Hemerythrin, an oxygen-binding iron protein, poses a problem of mixed chemistry. At this site, its helices expose aromatic and other oily side chains among charged and polar ones, so a binder has to cover the former without stranding the latter away from water or a partner.

Target sequence: MAHLIWTDQMSTGIAEQDEQHKILIELINRLNDAIQERKDAEILGTVLTELSNYAVHHFGYEEALMDRHGYADTAVHKLEHQTFIEWMAGIKRKLAEEEAAVSAQVINFLRMWVTGHIMKTDRRMGQELSKIAPE

The starting design, a helical minibinder of 68 residues: SRREELERMAADAYDIFPPSPAFKELLREILKRENGDPESVEEEVAELVRNPKAFVDFFVEYFERLLQ

In silico complex, binder last:
């Protein structure tokens, strides 16, 4: 299964957001590698925890930026963030119950969600914030 | 096809990740924007939660809009 690769099409126009997205992508690729290499539950759990912790940090950055600027779609954007966090918590619970619960199916789903979120929701945020606060 | 791949992923996601509280609220917000009638929105959310096919169809349509 191929890595998710950053391309300029993913840019939101906000440099700090783009750098954080690159880190998020690298963590997703680490999870993919751990699954492909059939690492045990302890290693998978560590990578899942690192990914979840970074996602919380990254979403906090975006939410603070949206709140500061009064972004119209803040509520829906935050719900997409919370949905991802709740899904990550569910994955960690299932891994703790059953080692085989983290699979290619799981990583494909996470890649799909992250890609859609960045390409549409975060890019819309970047486009709209540039109109409100061009400086 | 891309659509068939999305349908498979959505069905797998439903089985692994039953609709979370945040996802249910996301559905309400999306449907409010389309319908506006609070009783109809709650009824449709309940249908999406309890009906795997309805969930998959809605999820695929939502994600196709995000990816296109």
């Amino acid at each position: 299964m191929a890595h998710l690769i950053w391309t300029d099409q993913m840019s939101t126009g906000i440099a700090e957001q783009d750098e954080q997205h690159k880190i998020l992508i690298e963590l997703i690729n680490r999870l993919n590698d751990a699954i492909q290499e059939r690492k045990d539950a302890e290693i998978l759990g560590t990578v899942l925890t690192e990914l979840s912790n970074y996602a919380v940090h990254h979403f906090g950055y975006e939410e603070a930026l949206m709140d500061r600027h009064g972004y119209a779609d803040t509520a829906v954007h935050k719900l997409e963030h919370q949905t991802f966090i709740e899904w990550m918590a569910g994955i960690k619970r299932k891994l703790a119950e059953e080692e085989a619960a983290v699979s290619a199916q799981v990583i494909n789903f996470l890649r799909m969600w992250v890609t859609g979120h960045i390409m549409k929701t975060d890019r819309r945020m970047g486009q709209e914030l540039s109109k409100i606060a061009p400086e | 096809s891309r659509r068939e791949e999305l349908e498979r992923m959505a069905a797998d996601a439903y089985d692994i990740f039953p609709p979370s509280p945040a996802f249910k609220e996301l559905l309400r917000e999306i449907l409010k924007r389309e319908n506006g009638d609070p009783e109809s929105v709650e009824e449709e959310v309940a249908e999406l939660v309890r009906n795997p096919k309805a969930f998959v169809d809605f999820f695929v349509e939502y994600f196709e809009r995000l990816l296109q």

All effects on binding described here are estimated from computed structures, and none has been tested by experiment. Each variant is made from the running best and compared with it, beginning with the starting design.

What follows from changing binder alanine 13 to glycine, alanine 22 to leucine, glutamate 25 to phenylalanine and glutamate 29 to arginine?

Prediction: Computed binding goes down sharply. The original residues touch target Phe109, Gln82, Thr83, Glu86, Leu79 and Val76, whereas the variant cannot be placed reliably on the target. Glycine may weaken the first helix, or the larger side chains may crowd the interface, but no single cause is isolated.

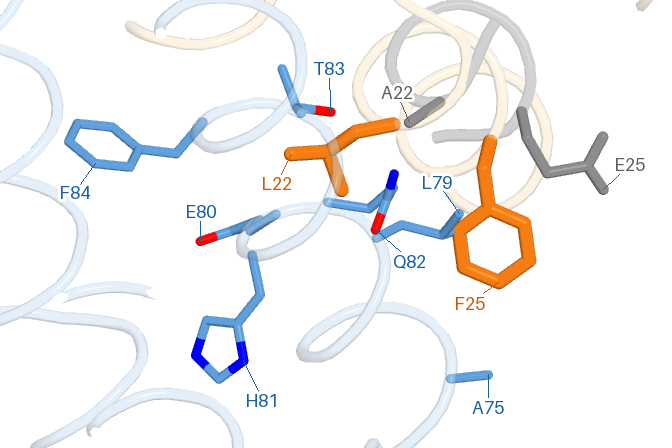
Alanine 22 to leucine and glutamate 25 to phenylalanine, overlaid on the earlier pose near target Leu79, Gln82 and Thr83, with old side chains gray, new ones orange and target residues blue. In every panel, a dashed line is a polar contact in that particular model; only those that persist from model to model count as bonds in the text.

What about glutamate 25 to arginine alone?

Prediction: The substitution is predicted to be harmless but brings no gain, and is not kept. Both side chains lie against target Leu79, suggesting that their hydrocarbon stems matter more here than their charge.

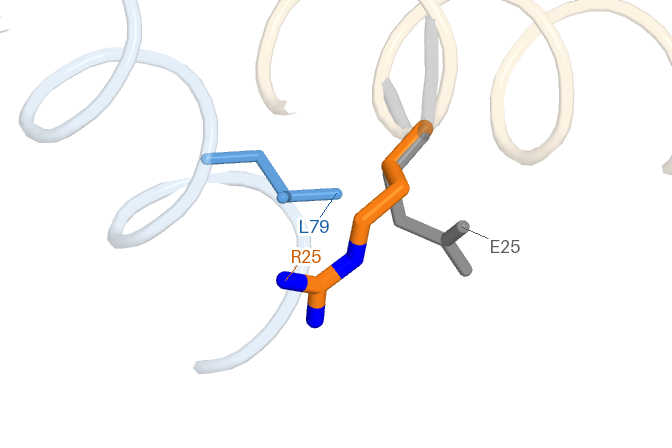
Glutamate 25 to arginine, beside target Leu79.

How does the binder respond to arginine 65 to aspartate?

Prediction: It is predicted to bind better and becomes the running best. In the binder's final loop, Arg65 only grazes target Lys120, while Asp65 makes a backbone hydrogen bond with it. A negative charge probably also suits the lysine's surroundings better than a positive one.

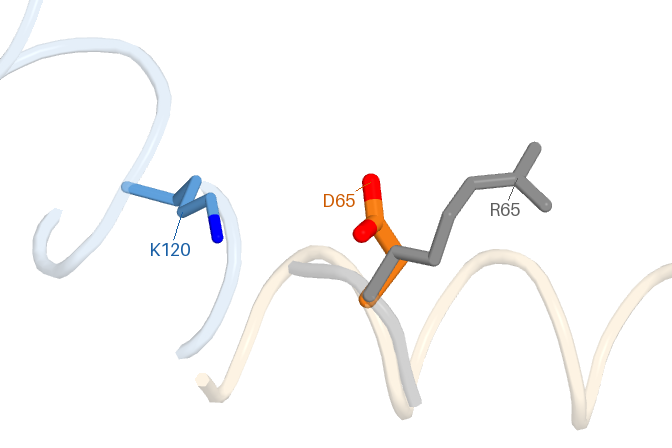
Arginine 65 to aspartate, beside target Lys120.

What comes of pairing phenylalanine 23 to histidine with phenylalanine 63 to isoleucine?

Prediction: Predicted affinity decreases. Binder His23 gains a hydrogen bond to target Trp87, but loses the contact with Trp113 and the backbone hydrogen bond with Thr83. Binder Ile63 still touches target Trp113 but no longer Met112. Lost nonpolar packing may outweigh the new bond, and either substitution could be responsible.

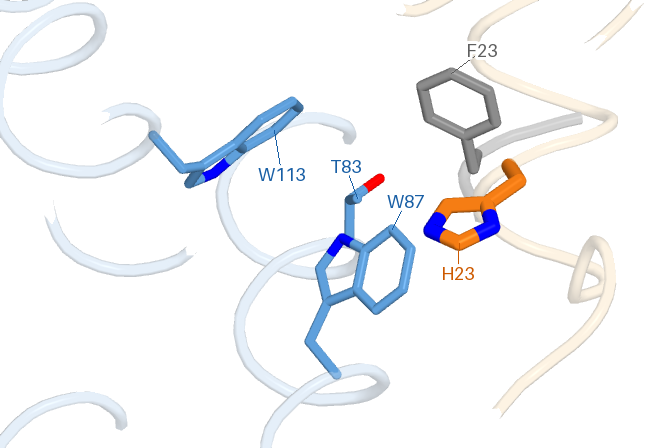
Phenylalanine 23 to histidine, among target Thr83, Trp87 and Trp113.

What does arginine 8 to serine do in the binder's first helix?

Prediction: Computed binding goes up, and the serine is carried forward. Binder Arg8 has no lasting partner on the target, whereas the short, polar Ser8 hydrogen-bonds to target Gln105. Binder Ala10 and Phe55 also come to rest on target Phe109, suggesting a closer fit in this region.

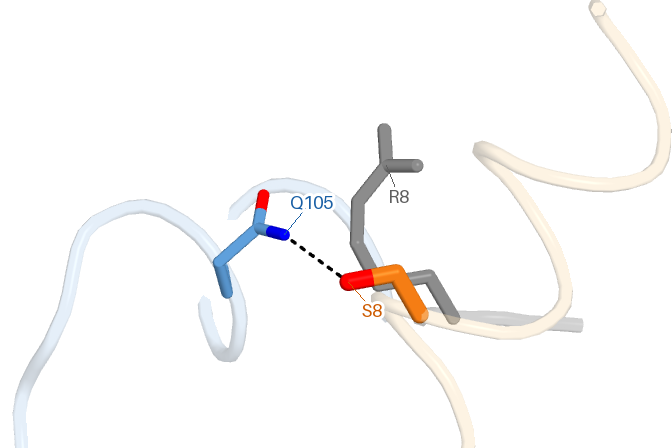
Arginine 8 to serine, beside target Gln105.

In the loop after that helix, what is the effect of phenylalanine 17 to alanine?

Prediction: This variant is predicted to bind worse. The ring's contact with target Ile91 gives way to packing and a backbone hydrogen bond at Trp87. The cost may lie elsewhere, since binder Ala10 and Phe55 leave target Phe109, and binder Leu26 leaves target Trp113.

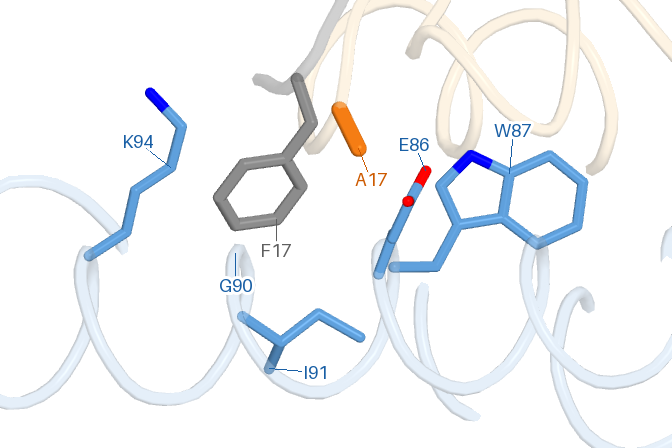
Phenylalanine 17 to alanine, near target Trp87, Gly90 and Ile91.

And if phenylalanine 17 to alanine comes with glutamate 25 to arginine and leucine 26 to phenylalanine?

Prediction: Predicted affinity increases, and all three enter the running best. Binder Ala17 sits against target Trp87 and Gly90, and binder Arg25 adds a hydrogen bond to target Gln82. The new ring at position 26 trades target Leu79 for Val76 while retaining Glu80 and Trp113. Since neither of the other substitutions helps alone, binder Phe26 is the likeliest contributor, though the three may depend on one another.

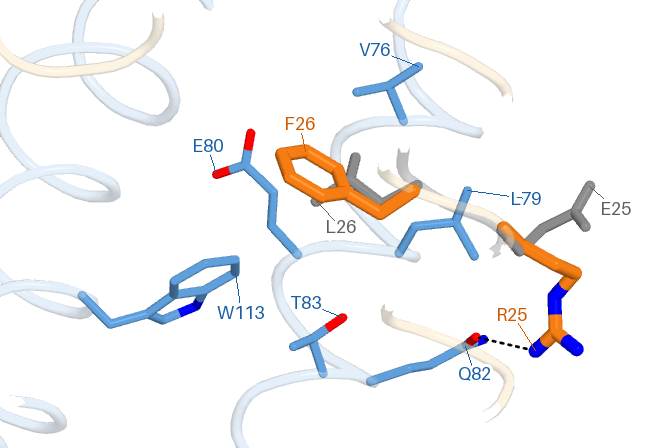
Leucine 26 to phenylalanine and glutamate 25 to arginine, near target Val76, Leu79, Glu80, Gln82 and Trp113.

How does proline 19 to lysine fare?

Prediction: It is predicted to be very harmful. Neither residue makes a stable contact with the target, so the effect is presumably indirect. Proline's rigid ring may hold this loop in shape: without it, binder Ala17 loses target Gly90, binder Phe23 its backbone hydrogen bond with target Thr83, and binder Phe26 its contact with target Val76.

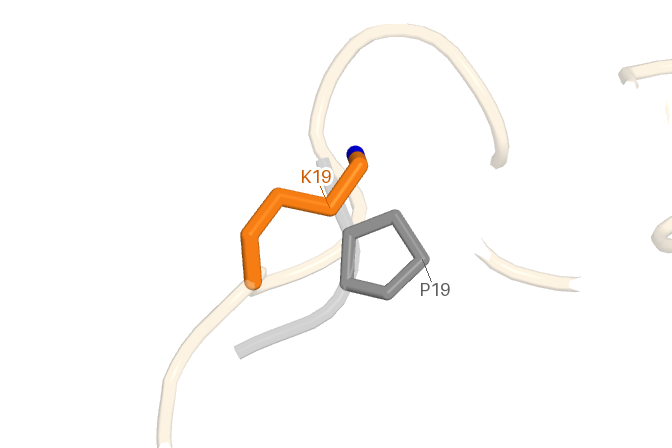
Proline 19 to lysine, with no target residue near enough to show.

What happens with aspartate 12 to valine plus glutamate 29 to alanine?

Prediction: Computed binding goes down steeply. Binder Val12 still touches target Gln105 but cannot reproduce aspartate's hydrogen bond to target Ser103. Position 29 only brushes target Val76 and Leu79 either way, which points toward position 12 without proving it.

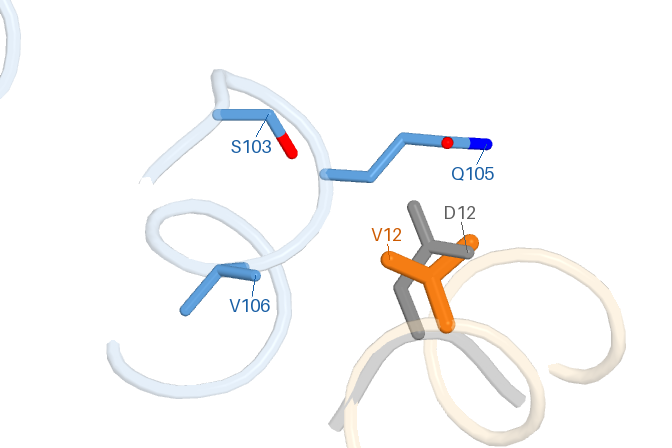
Aspartate 12 to valine, near target Ser103, Gln105 and Val106.

Where do alanine 13 to tryptophan, alanine 22 to serine and phenylalanine 59 to tyrosine lead?

Prediction: The variant is predicted to bind much worse. Binder Trp13 spreads over target Trp87, Phe109 and Met112, and binder Ser22 adds a hydrogen bond to target Glu86. However, position 59 loses its hold on target Met112 and Trp113, and binder Met9 and Ala10 leave target Phe109. The bulky tryptophan may displace its neighbors, or tyrosine's hydroxyl may fit poorly in oily surroundings.

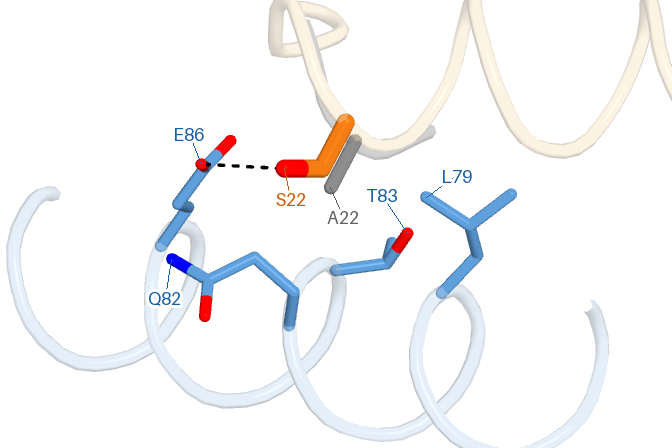
Alanine 22 to serine, near target Gln82, Thr83 and Glu86.

What results from alanine 10 to lysine, serine 20 to tyrosine, phenylalanine 23 to valine and arginine 33 to leucine?

Prediction: Predicted affinity decreases greatly, and no dependable binding arrangement emerges. In that order, the original residues provide packing on target Phe109, a hydrogen bond to Glu86, packing on Thr83 and Trp87, and a salt bridge with Asp73. All of these are put at risk together, so their shares cannot be separated.

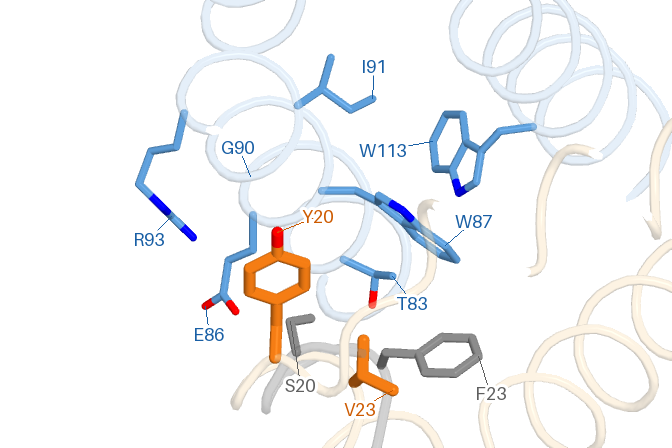
Serine 20 to tyrosine and phenylalanine 23 to valine, near target Thr83, Glu86 and Trp87.

What about glutamate 5 to methionine, phenylalanine 26 to asparagine, glutamate 29 to valine and phenylalanine 59 to methionine?

Prediction: Together they are predicted to be very harmful, and the binder shifts on the target. Its positions 26 and 59 both leave target Trp113, the first for Ala75 and Lys78 and the second for Thr83. Binder Met5 reaches target Phe109 and Met112, and binder Val29 meets target Ala75. Removing both aromatic rings may release the anchors of the earlier pose.

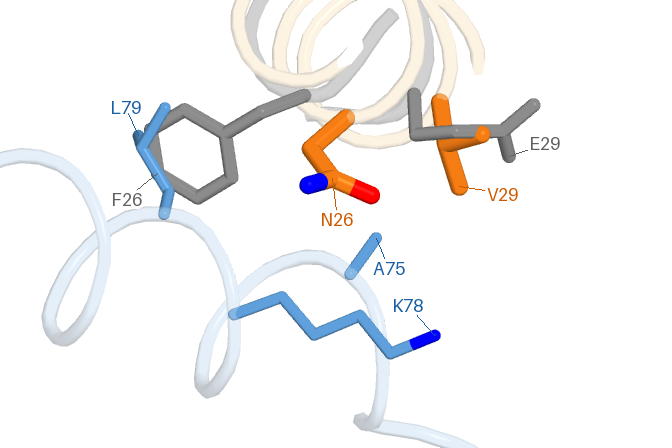
Phenylalanine 26 to asparagine and glutamate 29 to valine, with the old binder overlaid on the new pose near target Ala75, Lys78 and Leu79.

In the binder's fourth helix, what does phenylalanine 55 to valine do?

Prediction: Computed binding goes far down. The ring touches target Phe109, which the shorter valine does not reach. Binder Asp12 also loses target Ser103, and binder Phe26 loses target Trp113, so the ring probably supports the wider interface too.

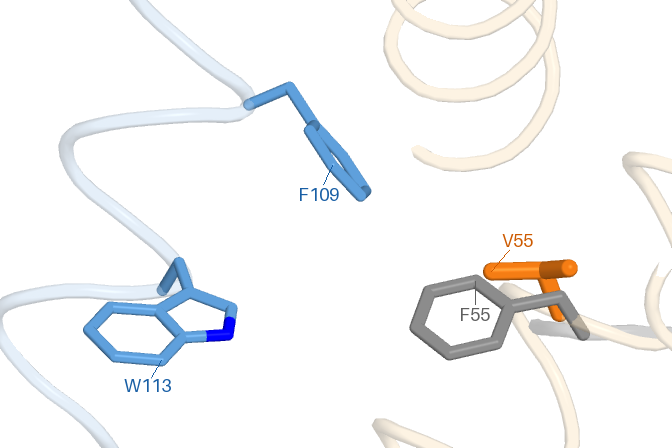
Phenylalanine 55 to valine, near target Phe109 and Trp113.

How does a variant fare with glutamate 4 to arginine, glutamate 5 to glutamine, alanine 13 to leucine and asparagine 35 to threonine?

Prediction: It is predicted to bind better, and all four substitutions are kept. Binder Leu13 retains target Phe109 and extends to Trp87, while positions 4, 5 and 35 make little or no contact. Leucine plausibly fills space between the target's rings without tryptophan's bulk, although its contribution is not isolated.

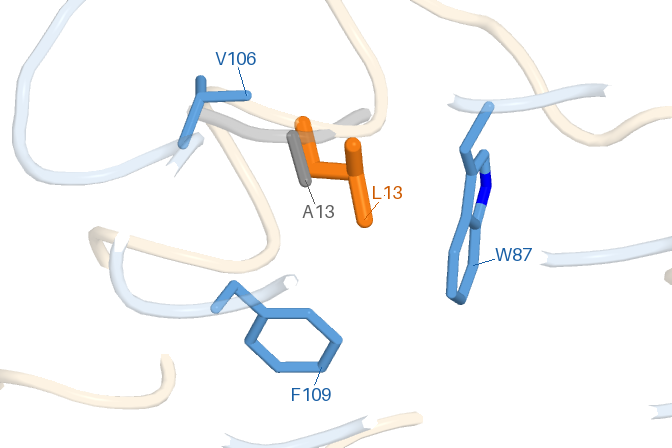
Alanine 13 to leucine, among target Trp87, Val106 and Phe109.

What follows from serine 8 to aspartate, phenylalanine 55 to leucine and phenylalanine 63 to tyrosine?

Prediction: Predicted affinity decreases. Binder Tyr63 gains a hydrogen bond to target Glu80, but position 8 loses its bond to target Gln105. Leucine at position 55, like valine, fails to stay on target Phe109. These losses appear to outweigh the gain.

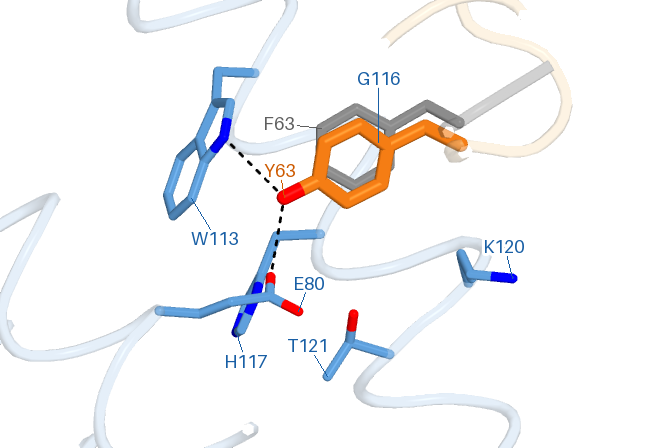
Phenylalanine 63 to tyrosine, near target Glu80, Trp113, Gly116 and Lys120.

What is the effect of leucine 6 to phenylalanine?

Prediction: Computed binding is essentially unchanged, so the running best keeps leucine. The ring retains target Met112 and adds Phe109, which the binder may already cover well enough.

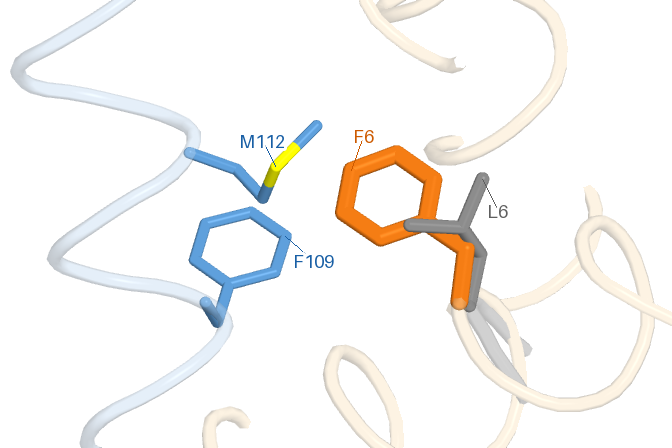
Leucine 6 to phenylalanine, beside target Phe109 and Met112.

What does alanine 17 to glutamate do?

Prediction: It is predicted to be harmful. Binder Glu17 stays against target Trp87 and Gly90 and forms a salt bridge with Arg93, while binder Asp12 loses a hydrogen bond to target Gln105. Partly burying a charge beside a tryptophan may cost more than the salt bridge returns.

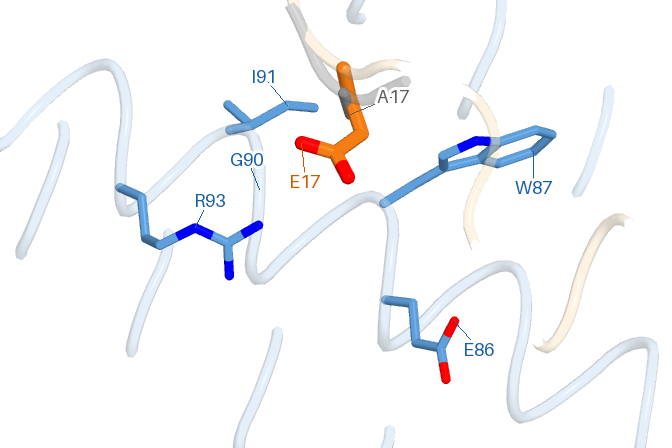
Alanine 17 to glutamate, near target Trp87, Gly90 and Arg93.

What comes of leucine 6 to methionine with phenylalanine 23 to leucine?

Prediction: The pair is predicted to be helpful and joins the running best. Binder Met6 still touches target Met112, and binder Leu23 still touches target Thr83 and Trp87, so their own contacts do not explain the gain. A subtly better fit is possible, as binder Met9, Asp12 and Ile16 gain packing on target Met112, Gln105 and Val102, respectively.

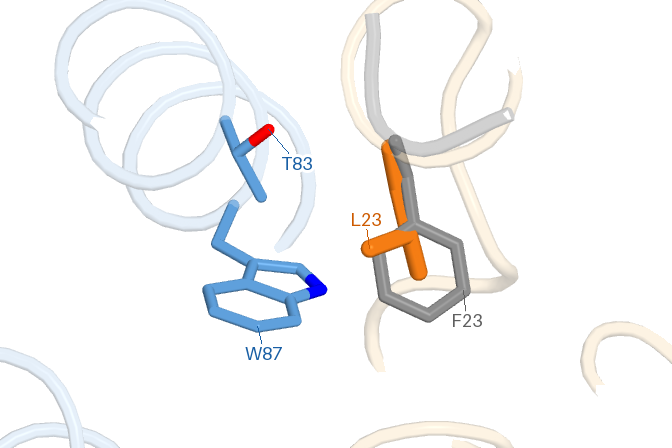
Phenylalanine 23 to leucine, beside target Thr83 and Trp87.

How does the binder respond to phenylalanine 63 to methionine?

Prediction: It is predicted to bind far worse. Methionine keeps target Trp113 and picks up Met112, but abandons Glu80, Gly116 and Lys120. Farther away, binder Asp12 loses its hydrogen bond to target Ser103. A flexible chain apparently cannot replace the broad, flat ring here.

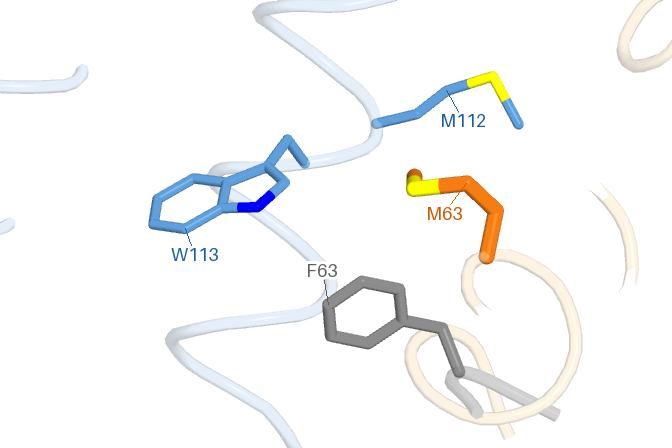
Phenylalanine 63 to methionine, with the old binder overlaid on the new pose near target Met112 and Trp113.

The best design overall carries Arg4, Gln5, Met6, Ser8, Leu13, Ala17, Leu23, Arg25, Phe26, Thr35 and Asp65. It is predicted to bind far better than the starting design, and its interface is modeled with confidence.

Final sequence: SRRRQMESMAADLYDIAPPSPALKRFLREILKRETGDPESVEEEVAELVRNPKAFVDFFVEYFEDLLQ

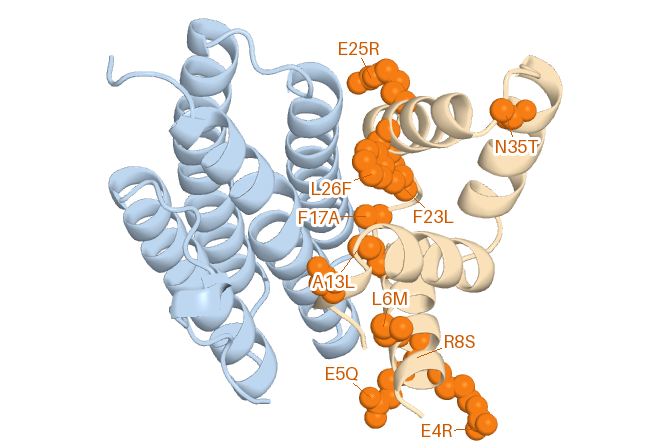
The whole final complex, with the target pale blue, the binder pale orange and side chains that differ from the start as orange spheres.

The predictions favor a binder that covers target Trp87, Phe109, Met112 and Trp113 with well-fitted nonpolar side chains. On the binder, that means phenylalanine at 55 and 63, where single substitutions give the clearest evidence, and probably at 26 and 59. Combined substitutions support leucine at 13 and 23 and methionine at 6, alongside the original Met9, Ala10 and Ile16. Alanine at 17 is favored only in company with Arg25 and Phe26.

Around this core, the predictions favor polar partners: binder Ser8 for target Gln105, binder Asp12 for target Ser103, and binder Asp65 near target Lys120. Binder Ser20 and Arg33 keep their links to target Glu86 and Asp73, though neither is tested alone. The predictions argue against replacing binder Pro19 with lysine, putting glutamate at 17, or giving up the rings at 55 and 63. They also warn against trading established packing for an extra hydrogen bond.